Reading an antibody interface on an anti-sigma factor antagonist

The surface this antibody Fv covers is a patch of helices and loops on an anti-sigma factor antagonist from Anaerotignum, with greasy side chains lying among charged and polar ones.

Target sequence: MELKFLKRNRTLIIKIDGEIDHHTCEVLRGETDRAFEKMGGKNIIFRMGGVSFMDSSGIGAIIGRYKNIQRLGGRIAVAEANERVEQIFRLSAMQSLIPSFPNIDLALEYVEGGKN

Starting design: VH: QVQLQQSDAELVKPGASVKISCKASGYDFDENFMHWVKQKPEQGLEWIGYIFPFIGKTKYNEKFKGKATLTADKSSSTAYMQLNSLTSEDSAVYFCKMGGLDYWGQGTTLTVSS VL: DIVMTQSQKFMSTSLGNRVSVTCKASQNLGKGVAWFQQKPGQSPKTLIYSMDKRLSGVPDRFTGSGSGTDFTLTINNVQSEDLAEYFCQQTFDLSLTFGGGTKLEIK

Predicted complex (target, then binder):
């Protein structure tokens, strides 16, 4: 699993490539929290087009970030979800909490477009 | 350390109901799925369902719809499974299992006898 | 629904041998398979997750492999403490489905 971080305005964009499983989700939790603490921001976008595998451990890691962003009054979104990511999100009802967008520009419009 | 501590063994009569608890510690309870699994002697493991405490979502194996009811109390980090209309076929060991991290409770033995 | 099938319910071997426990899924699971060991009177213990990744503390003589629908747990250099029942489980979706189990006997 590889992670890349980019800040744009008040949004931390997290590009995830590879597998999200029991072990790599701990890396995802730690690296994301450290990047958010150092780079700042209010919103998060998970860019997930490169996710080749995902299980329920990944849902928990994302929910933990959702809780933190909610405390800050920010927004969270997923961008470029492939068919597998869309399926697991649907099965877990994640779409009721975290909207998914086909591209990063639409996700940015959503997370940055709130009245702040 | 993640721990899943289940309630004690139960001996009950047919037609009764029972509520088995699973108290979790050492992780963020509401961020993880909690599964329940049935094991009869010589019959392997059978998934009953899950609860996702953060949003309260449940999903059941079709075999257990109407038989099992899953709930969670976020303030006590405790998951519950209620089994209704008990018969001898419900006699088994029942496990809670954390999703996302592979931890199992110690099991709760249910004996349904007349 | 996903069905997990372990065709061998019982296997017998000798100390130091290599054994393979097989599991077949009714659909392609990618890497969404885990393997468990269960000794009598104990809770299941995870050995392998994501098809081929060993959980921390599991001896390296346990290995997992597969091809999306056909999965194998291999135990090299079988030890006396490996006397147990072994289950596969699908982790592809959020509904857990288990194989019927394979009891390993050591002669």
């Amino acid at each position: 699993m590889e992670l890349k971080f980019l800040k744009r305005n008040r949004t931390l964009i997290i590009k995830i490539d590879g597998e999200i499983d029991h072990h790599t989700c701990e890396v995802l939790r730690g690296e994301t929290d450290r990047a958010f603490e150092k780079m700042g921001g209010k919103n998060i976008i998970f860019r997930m087009g490169g996710v080749s595998f995902m299980d329920s451990s990944g849902i928990g890691a994302i929910i933990g970030r959702y809780k933190n962003i909610q405390r800050l009054g920010g927004r969270i979104a997923v961008a470029e979800a492939n068919e597998r990511v869309e399926q697991i999100f649907r099965l877990s009802a994640m779409q009721s909490l975290i909207p998914s967008f086909p591209n990063i520009d639409l996700a940015l419009e959503y997370v940055e477009g709130g009245k702040n | 350390q993640v721990q899943l501590q289940q309630s004690d063994a139960e001996l009950v009569k047919p037609g009764a109901s029972v509520k088995i608890s699973c108290k979790a510690s050492g992780y963020d309870f509401d961020e993880n799925f909690m599964h329940w699994v049935k094991q009869k002697p010589e019959q392997g493991l059978e998934w009953i369902g899950y609860i996702f405490p953060f949003i309260g979502k449940t999903k059941y194996n079709e075999k257990f719809k109407g038989k099992a009811t899953l709930t969670a109390d976020k303030s006590s980090s405790t998951a519950y499974m209620q089994l209704n209309s008990l018969t001898s076929e419900d006699s088994a060991v029942y496990f809670c299992k954390m999703g996302g991290l592979d931890y199992w409770g110690q099991g709760t033995t249910l004996t349904v006898s007349s | 629904d996903i069905v997990m099938t372990q065709s061998q319910k019982f296997m017998s071997t000798s100390l130091g041998n290599r054994v393979s426990v097989t599991c077949k899924a009714s659909q392609n699971l990618g890497k969404g398979v885990a393997w468990f060991q269960q000794k009598p009177g104990q809770s299941p213990k995870t050995l392998i997750y994501s098809m081929d990744k060993r959980l921390s503390g599991v001896p390296d003589r346990f290995t997992g492999s597969g091809s999306g629908t056909d999965f194998t747990l291999t135990i090299n250099n079988v030890q006396s403490e490996d006397l147990a029942e072994y289950f596969c489980q699908q982790t592809f979706d959020l509904s857990l489905t288990f194989g019927g189990g394979t009891k390993l006997e050591i002669k």

HC and LC mark the binder's heavy and light chains, and numbering runs sequentially along each chain. Every structure here, and every gain, loss or tie, is a computational estimate rather than a measurement. Each round modifies the incumbent, the best design so far, and is judged against it.

Round 1. Problem: Would you expect LC F92Y to help this binder engage the target?

Solution: No, predicted engagement seems unaffected. In CDR-L3, either ring packs against target Arg84 while the backbone hydrogen-bonds to it. Tyrosine's hydroxyl adds a hydrogen bond to target Gln87, perhaps worth little because water can serve the same purpose. The starting design remains the incumbent.

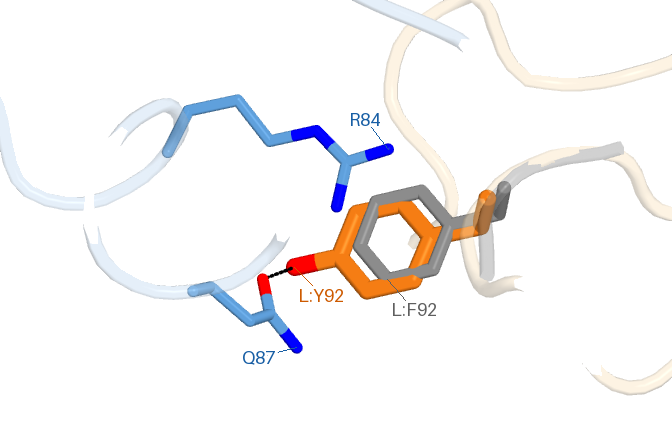
LC F92Y beside target Arg84 and Gln87, with the old side chain gray, the new one orange and target residues blue. In every panel, a dashed line is a polar contact in that particular model; the text counts only contacts that most of the models share.

Round 2. Problem: Choose one label for HC E31Y/I55L: beneficial, detrimental, or neutral.

Solution: Detrimental, and severely so in the prediction. In the incumbent, HC Glu31 of CDR-H1 forms salt bridges with target Arg29 and Lys67, while HC Ile55 of CDR-H2 rests on target Ala93 and Leu97. The variant cannot be placed reliably. Losing the charge is a plausible cause, but the substitutions cannot be separated.

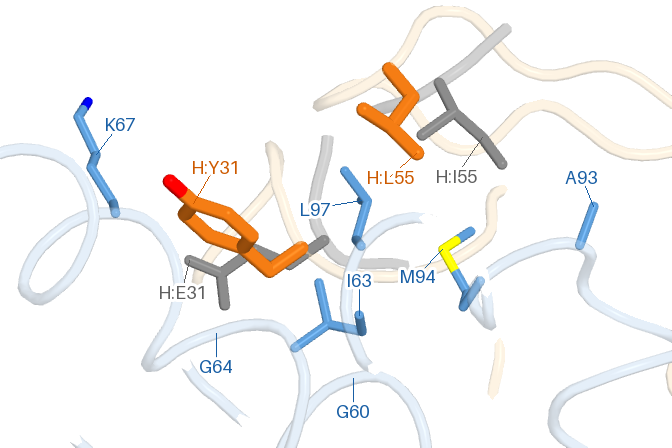
HC E31Y/I55L with target Ile63, Lys67, Ala93, Leu97 and neighbours.

Round 3. Problem: Characterise the effect of HC L101T/LC F92Y on binding to the target.

Solution: Neutral: modelled binding is essentially unaltered. HC Leu101 in CDR-H3 leans on target His22, whereas threonine finds no lasting partner. LC Tyr92 keeps the Arg84 contacts, and HC Glu31 loses its bridge to target Arg29. Both lost contacts appear dispensable here.

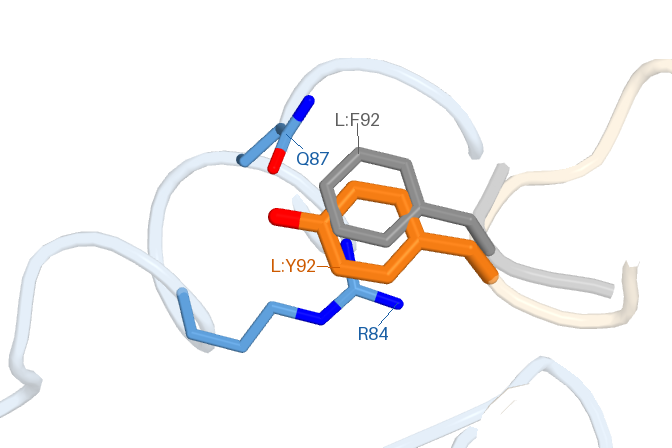
LC F92Y near target Arg84 and Gln87.

Round 4. Problem: Evaluate HC K57N: better binder, worse binder, or equivalent?

Solution: Equivalent, as computed. This CDR-H2 lysine lies against target Ser92 and Ala93, and asparagine trades that packing for a hydrogen bond to the Ser92 backbone. The positive charge seems unnecessary.

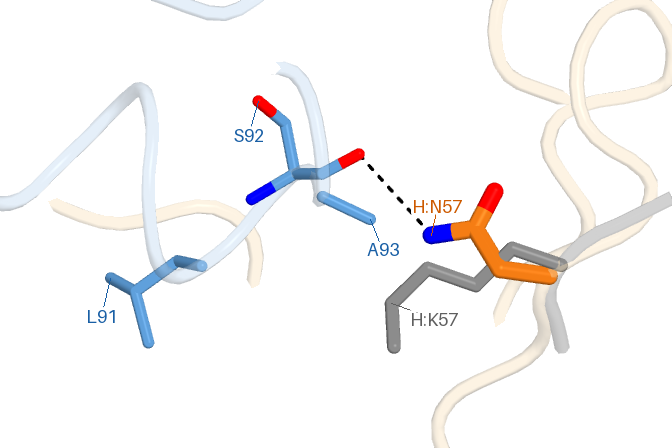
HC K57N beside target Leu91, Ser92 and Ala93.

Round 5. Problem: Would LC L94Y be a gain or a loss for binding to the target?

Solution: A large predicted loss. LC Leu94 in CDR-L3 nestles among target Ser56, Ile88, Leu91 and Ser92. With tyrosine, no dependable binding arrangement emerges, suggesting that the long, rigid side chain does not fit this niche.

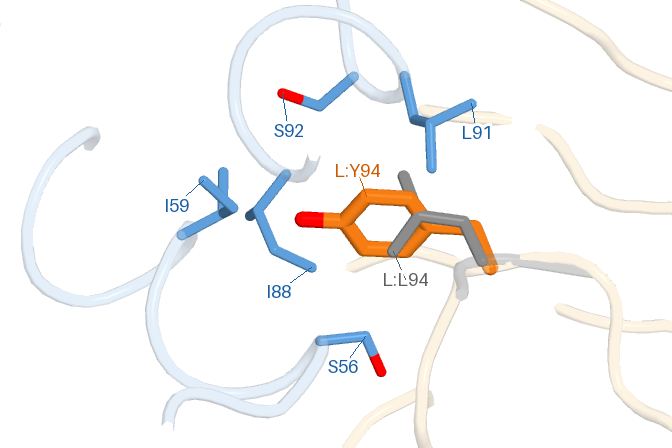
LC L94Y among target Ser56, Ile59, Ile88, Leu91 and Ser92.

Round 6. Problem: Will HC F52W/LC G32F let the binder engage the target more strongly?

Solution: No, about as strongly, by prediction. Tryptophan in CDR-H2 keeps phenylalanine's contacts with target Ile59 and Ile63 and reaches Met94. In CDR-L1, glycine only grazes target Phe53, whereas the new ring presses on Phe53 and Arg84. However, hydrogen bonds from HC Tyr50 to target Leu91 and from LC Ser50 to target Asp21 disappear, possibly cancelling the added packing.

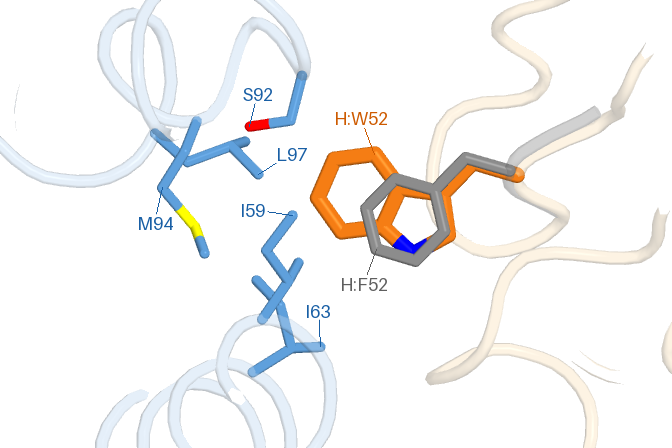
HC F52W with target Ile59, Ile63, Met94 and neighbours.

Round 7. Problem: Would you expect HC E31Y/L101V to help this binder engage the target?

Solution: No, it should hinder engagement badly. The substitutions remove the acid facing target Arg29 and Lys67 and shorten the side chain on His22, and the model settles on no trustworthy complex. Since threonine is tolerated at HC 101 and E31Y also features in round 2, suspicion falls on E31Y, though it is never tested alone.

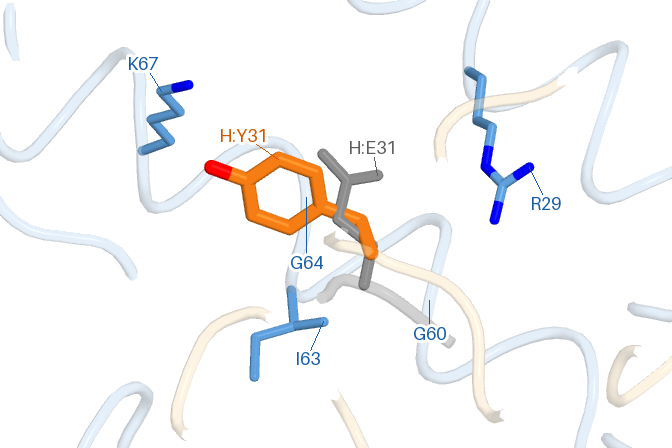
HC E31Y near target Arg29, Ile63, Lys67 and neighbours.

Round 8. Problem: Is HC F54I/LC L94N beneficial, detrimental, or neutral?

Solution: Detrimental, according to the model. HC Phe54 in CDR-H2 spans target Ile63, Tyr66, Lys67 and Leu97, but isoleucine reaches only Ile63 and Lys67. LC Asn94 swaps leucine's packing for a hydrogen bond to target Ser92. HC Glu31 also leaves target Lys67 for Arg65. Reduced hydrophobic coverage at either site could be responsible.

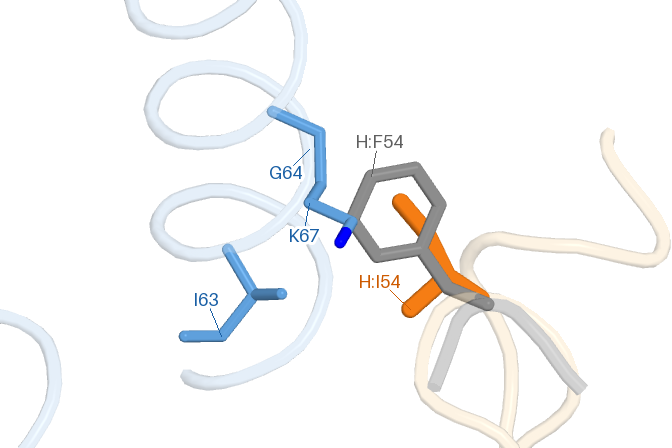
HC F54I near target Ile63, Gly64 and Lys67, with the old binder overlaid on the new pose.

Round 9. Problem: Characterise the effect of HC D30E/LC F92E on binding.

Solution: Unfavourable: predicted binding suffers greatly. HC Glu30 in CDR-H1 preserves aspartate's salt bridge to target Lys67, but neighbouring HC Glu31 loses its own. LC Glu92 pairs with target Arg84, giving up the ring packing and backbone hydrogen bond. Matching charges may be a poor substitute for those contacts, although either substitution could do the damage.

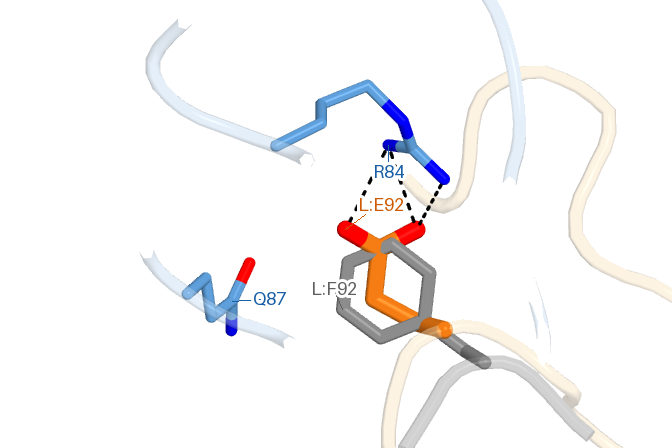
LC F92E beside target Arg84 and Gln87.

Round 10. Problem: Evaluate HC N32Y/LC F92Y: better binder, worse binder, or equivalent?

Solution: A better binder in the calculation, and the new incumbent. HC Asn32 in CDR-H1 hardly reaches target Arg29, whereas tyrosine both lies against it and hydrogen-bonds to it. LC Tyr92 retains the Arg84 contacts. Because F92Y alone is neutral, N32Y probably supplies the gain, its ring suiting arginine's flat, charged end.

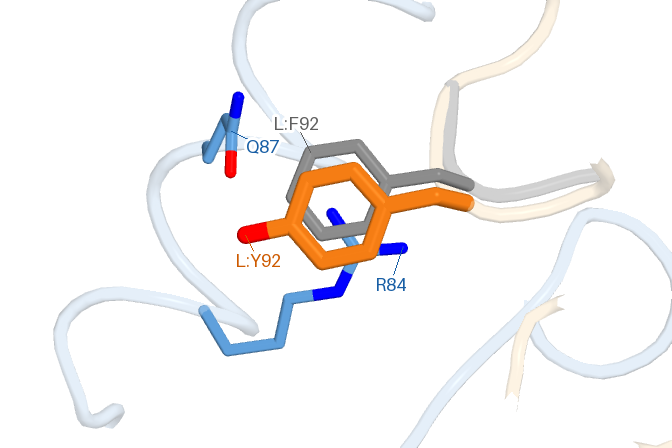
LC F92Y with target Arg84 and Gln87.

Round 11. Problem: Would HC K57Y/LC L94I be a gain or a loss for binding?

Solution: A predicted loss. HC Lys57 now only skims the target, and tyrosine settles against target Ala93. LC Ile94 touches target Ser56, Leu91 and Ser92, just as the incumbent's leucine does. These contacts do not explain the decline.

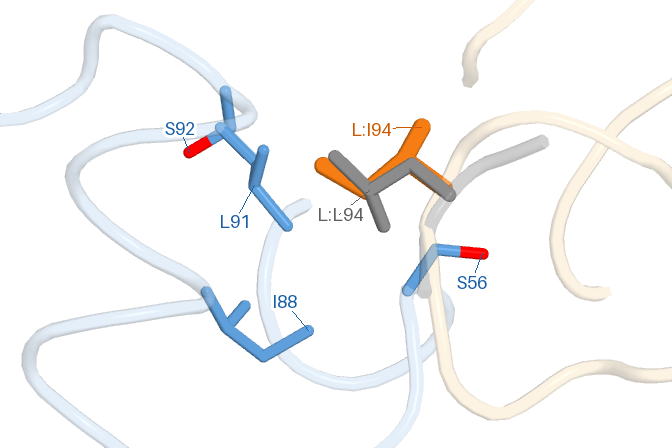
LC L94I among target Ser56, Ile88, Leu91 and Ser92.

Round 12. Problem: Will HC D30Y/LC Y92S let the binder engage the target more strongly?

Solution: No, much less strongly in the model. Tyrosine cannot keep HC Asp30's salt bridge to target Lys67, and HC Glu31 again switches from Lys67 to Arg65. LC Ser92 loses tyrosine's hold on target Arg84 and merely brushes Ile88. With both sites disrupted, blame cannot be divided.

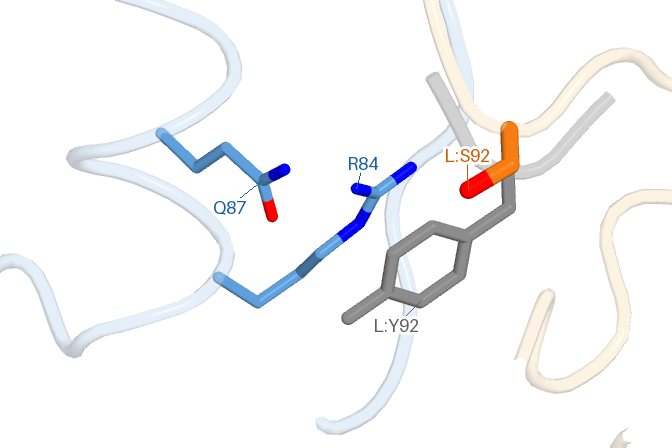
LC Y92S near target Arg84 and Gln87.

Round 13. Problem: Would you expect LC T91Y to help this binder engage the target?

Solution: Yes, it should help, and it joins the incumbent. This CDR-L3 threonine scarcely meets target Phe53 and Asp55, while tyrosine packs against both. Filling that space apparently outweighs losing the hydrogen bond from LC Ser50 to target Asp21.

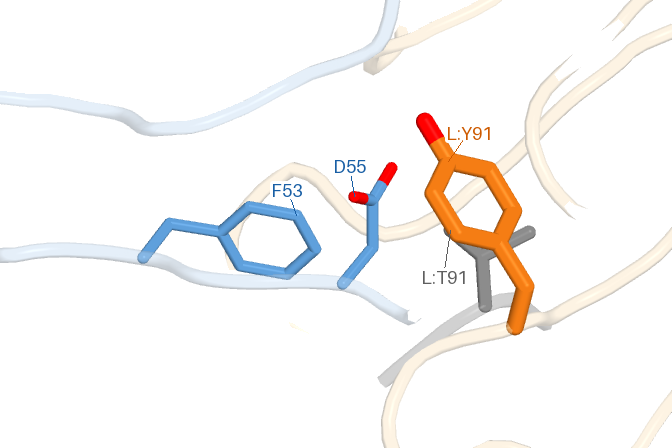
LC T91Y beside target Phe53 and Asp55.

Round 14. Problem: Choose one label for HC Y50I/LC K53D: beneficial, detrimental, or neutral.

Solution: Detrimental, by a wide computed margin. Isoleucine removes the CDR-H2 tyrosine's hydrogen bond to the target Leu91 backbone. LC Lys53 in CDR-L2 bridges to target Glu19 and Asp21, which would be expected to repel aspartate. The binder shifts, LC Asp53 pairs with target Arg84 instead, and LC Lys31 and Tyr91 lose their respective grips on target Glu19 and Phe53. Charge reversal is a likely culprit, but is not isolated.

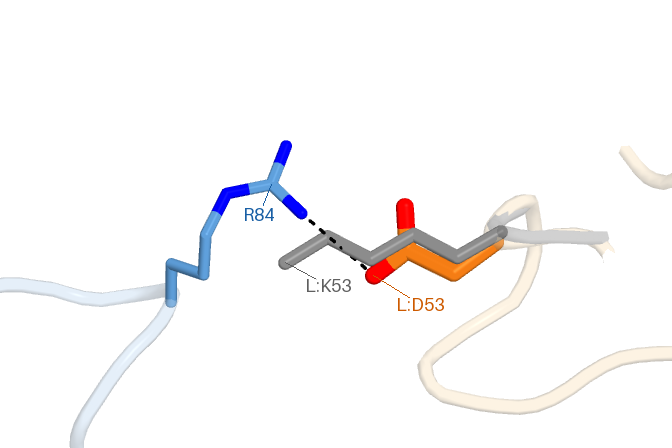
LC K53D and target Arg84, with the old binder overlaid on the new pose.

Round 15. Problem: Characterise the effect of HC G100A/LC G30Q on binding.

Solution: Favourable: predicted binding improves, and both substitutions enter the incumbent. LC Gly30 in CDR-L1 has no consistent partner, but glutamine hydrogen-bonds to the target Ser52 backbone and packs on Phe53. In CDR-H3, alanine gives up glycine's backbone hydrogen bond to target His22, while HC Asp102 gains a bond to that histidine. Either change may contribute.

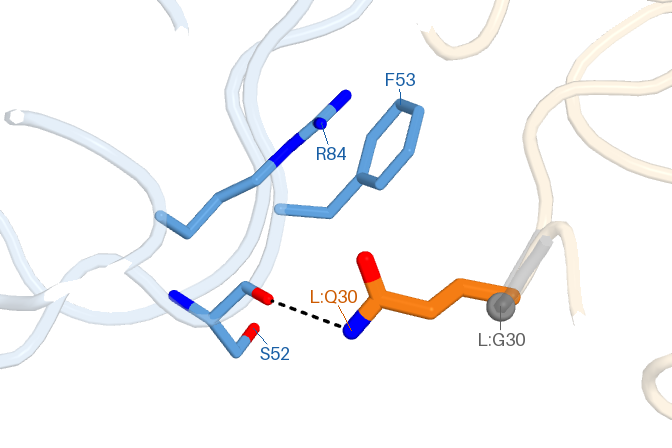
LC G30Q near target Ser52, Phe53 and Arg84.

Round 16. Problem: Evaluate HC Y50W/I55T: better binder, worse binder, or equivalent?

Solution: Equivalent in the prediction, so the incumbent stays. Tryptophan loses the hydrogen bond to target Leu91, and threonine largely withdraws from isoleucine's partners, target Met94 and Leu97. HC Phe33 gains contact with target Ile59, which may compensate.

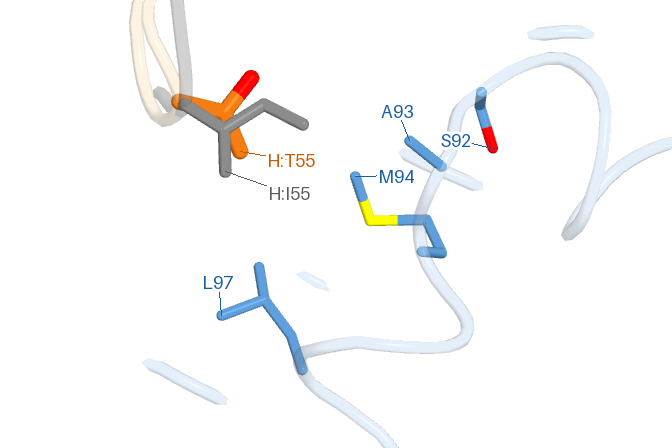
HC I55T near target Ser92, Ala93, Met94 and Leu97.

The best design overall comes from round 15 and carries HC N32Y/G100A and LC G30Q/T91Y/F92Y. Its interface is modelled with confidence, and its predicted binding is far better than the starting design's.

Final design: VH: QVQLQQSDAELVKPGASVKISCKASGYDFDEYFMHWVKQKPEQGLEWIGYIFPFIGKTKYNEKFKGKATLTADKSSSTAYMQLNSLTSEDSAVYFCKMGALDYWGQGTTLTVSS VL: DIVMTQSQKFMSTSLGNRVSVTCKASQNLQKGVAWFQQKPGQSPKTLIYSMDKRLSGVPDRFTGSGSGTDFTLTINNVQSEDLAEYFCQQYYDLSLTFGGGTKLEIK

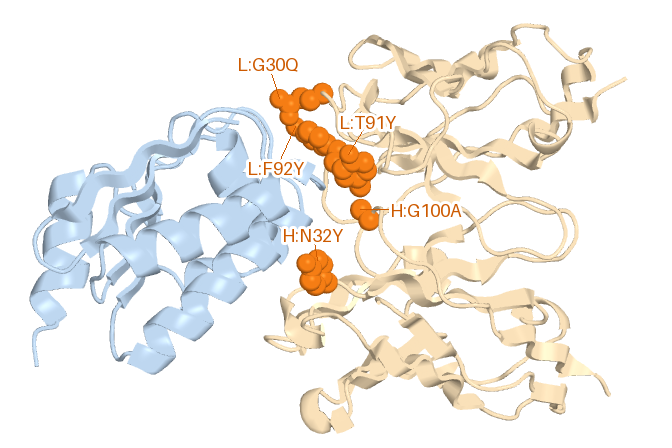
The final complex, with the target pale blue, the binder pale orange and the side chains that differ from the start as orange spheres.

What does this target want? The predictions favor acids at HC 30 and 31 facing target Lys67, and lysines at LC 31 and 53 facing the acidic Glu19 and Asp21 loop. They favor aromatic rings at HC 52 and 54 over target Ile63, a ring at LC 92 against Arg84, and leucine at LC 94 beside Leu91. Several of these preferences rest on paired substitutions and remain tentative.

Predicted gains come with side chains that reach scarcely used surface: tyrosine at HC 32 for target Arg29, tyrosine at LC 91 for Phe53 and Asp55, and glutamine at LC 30, accompanied by alanine at HC 100, for Ser52 and Phe53. The models argue against a bulky ring at LC 94, tyrosine in place of the HC acids, an acid at LC 53, and surrendering the LC 92 ring, even for a salt bridge.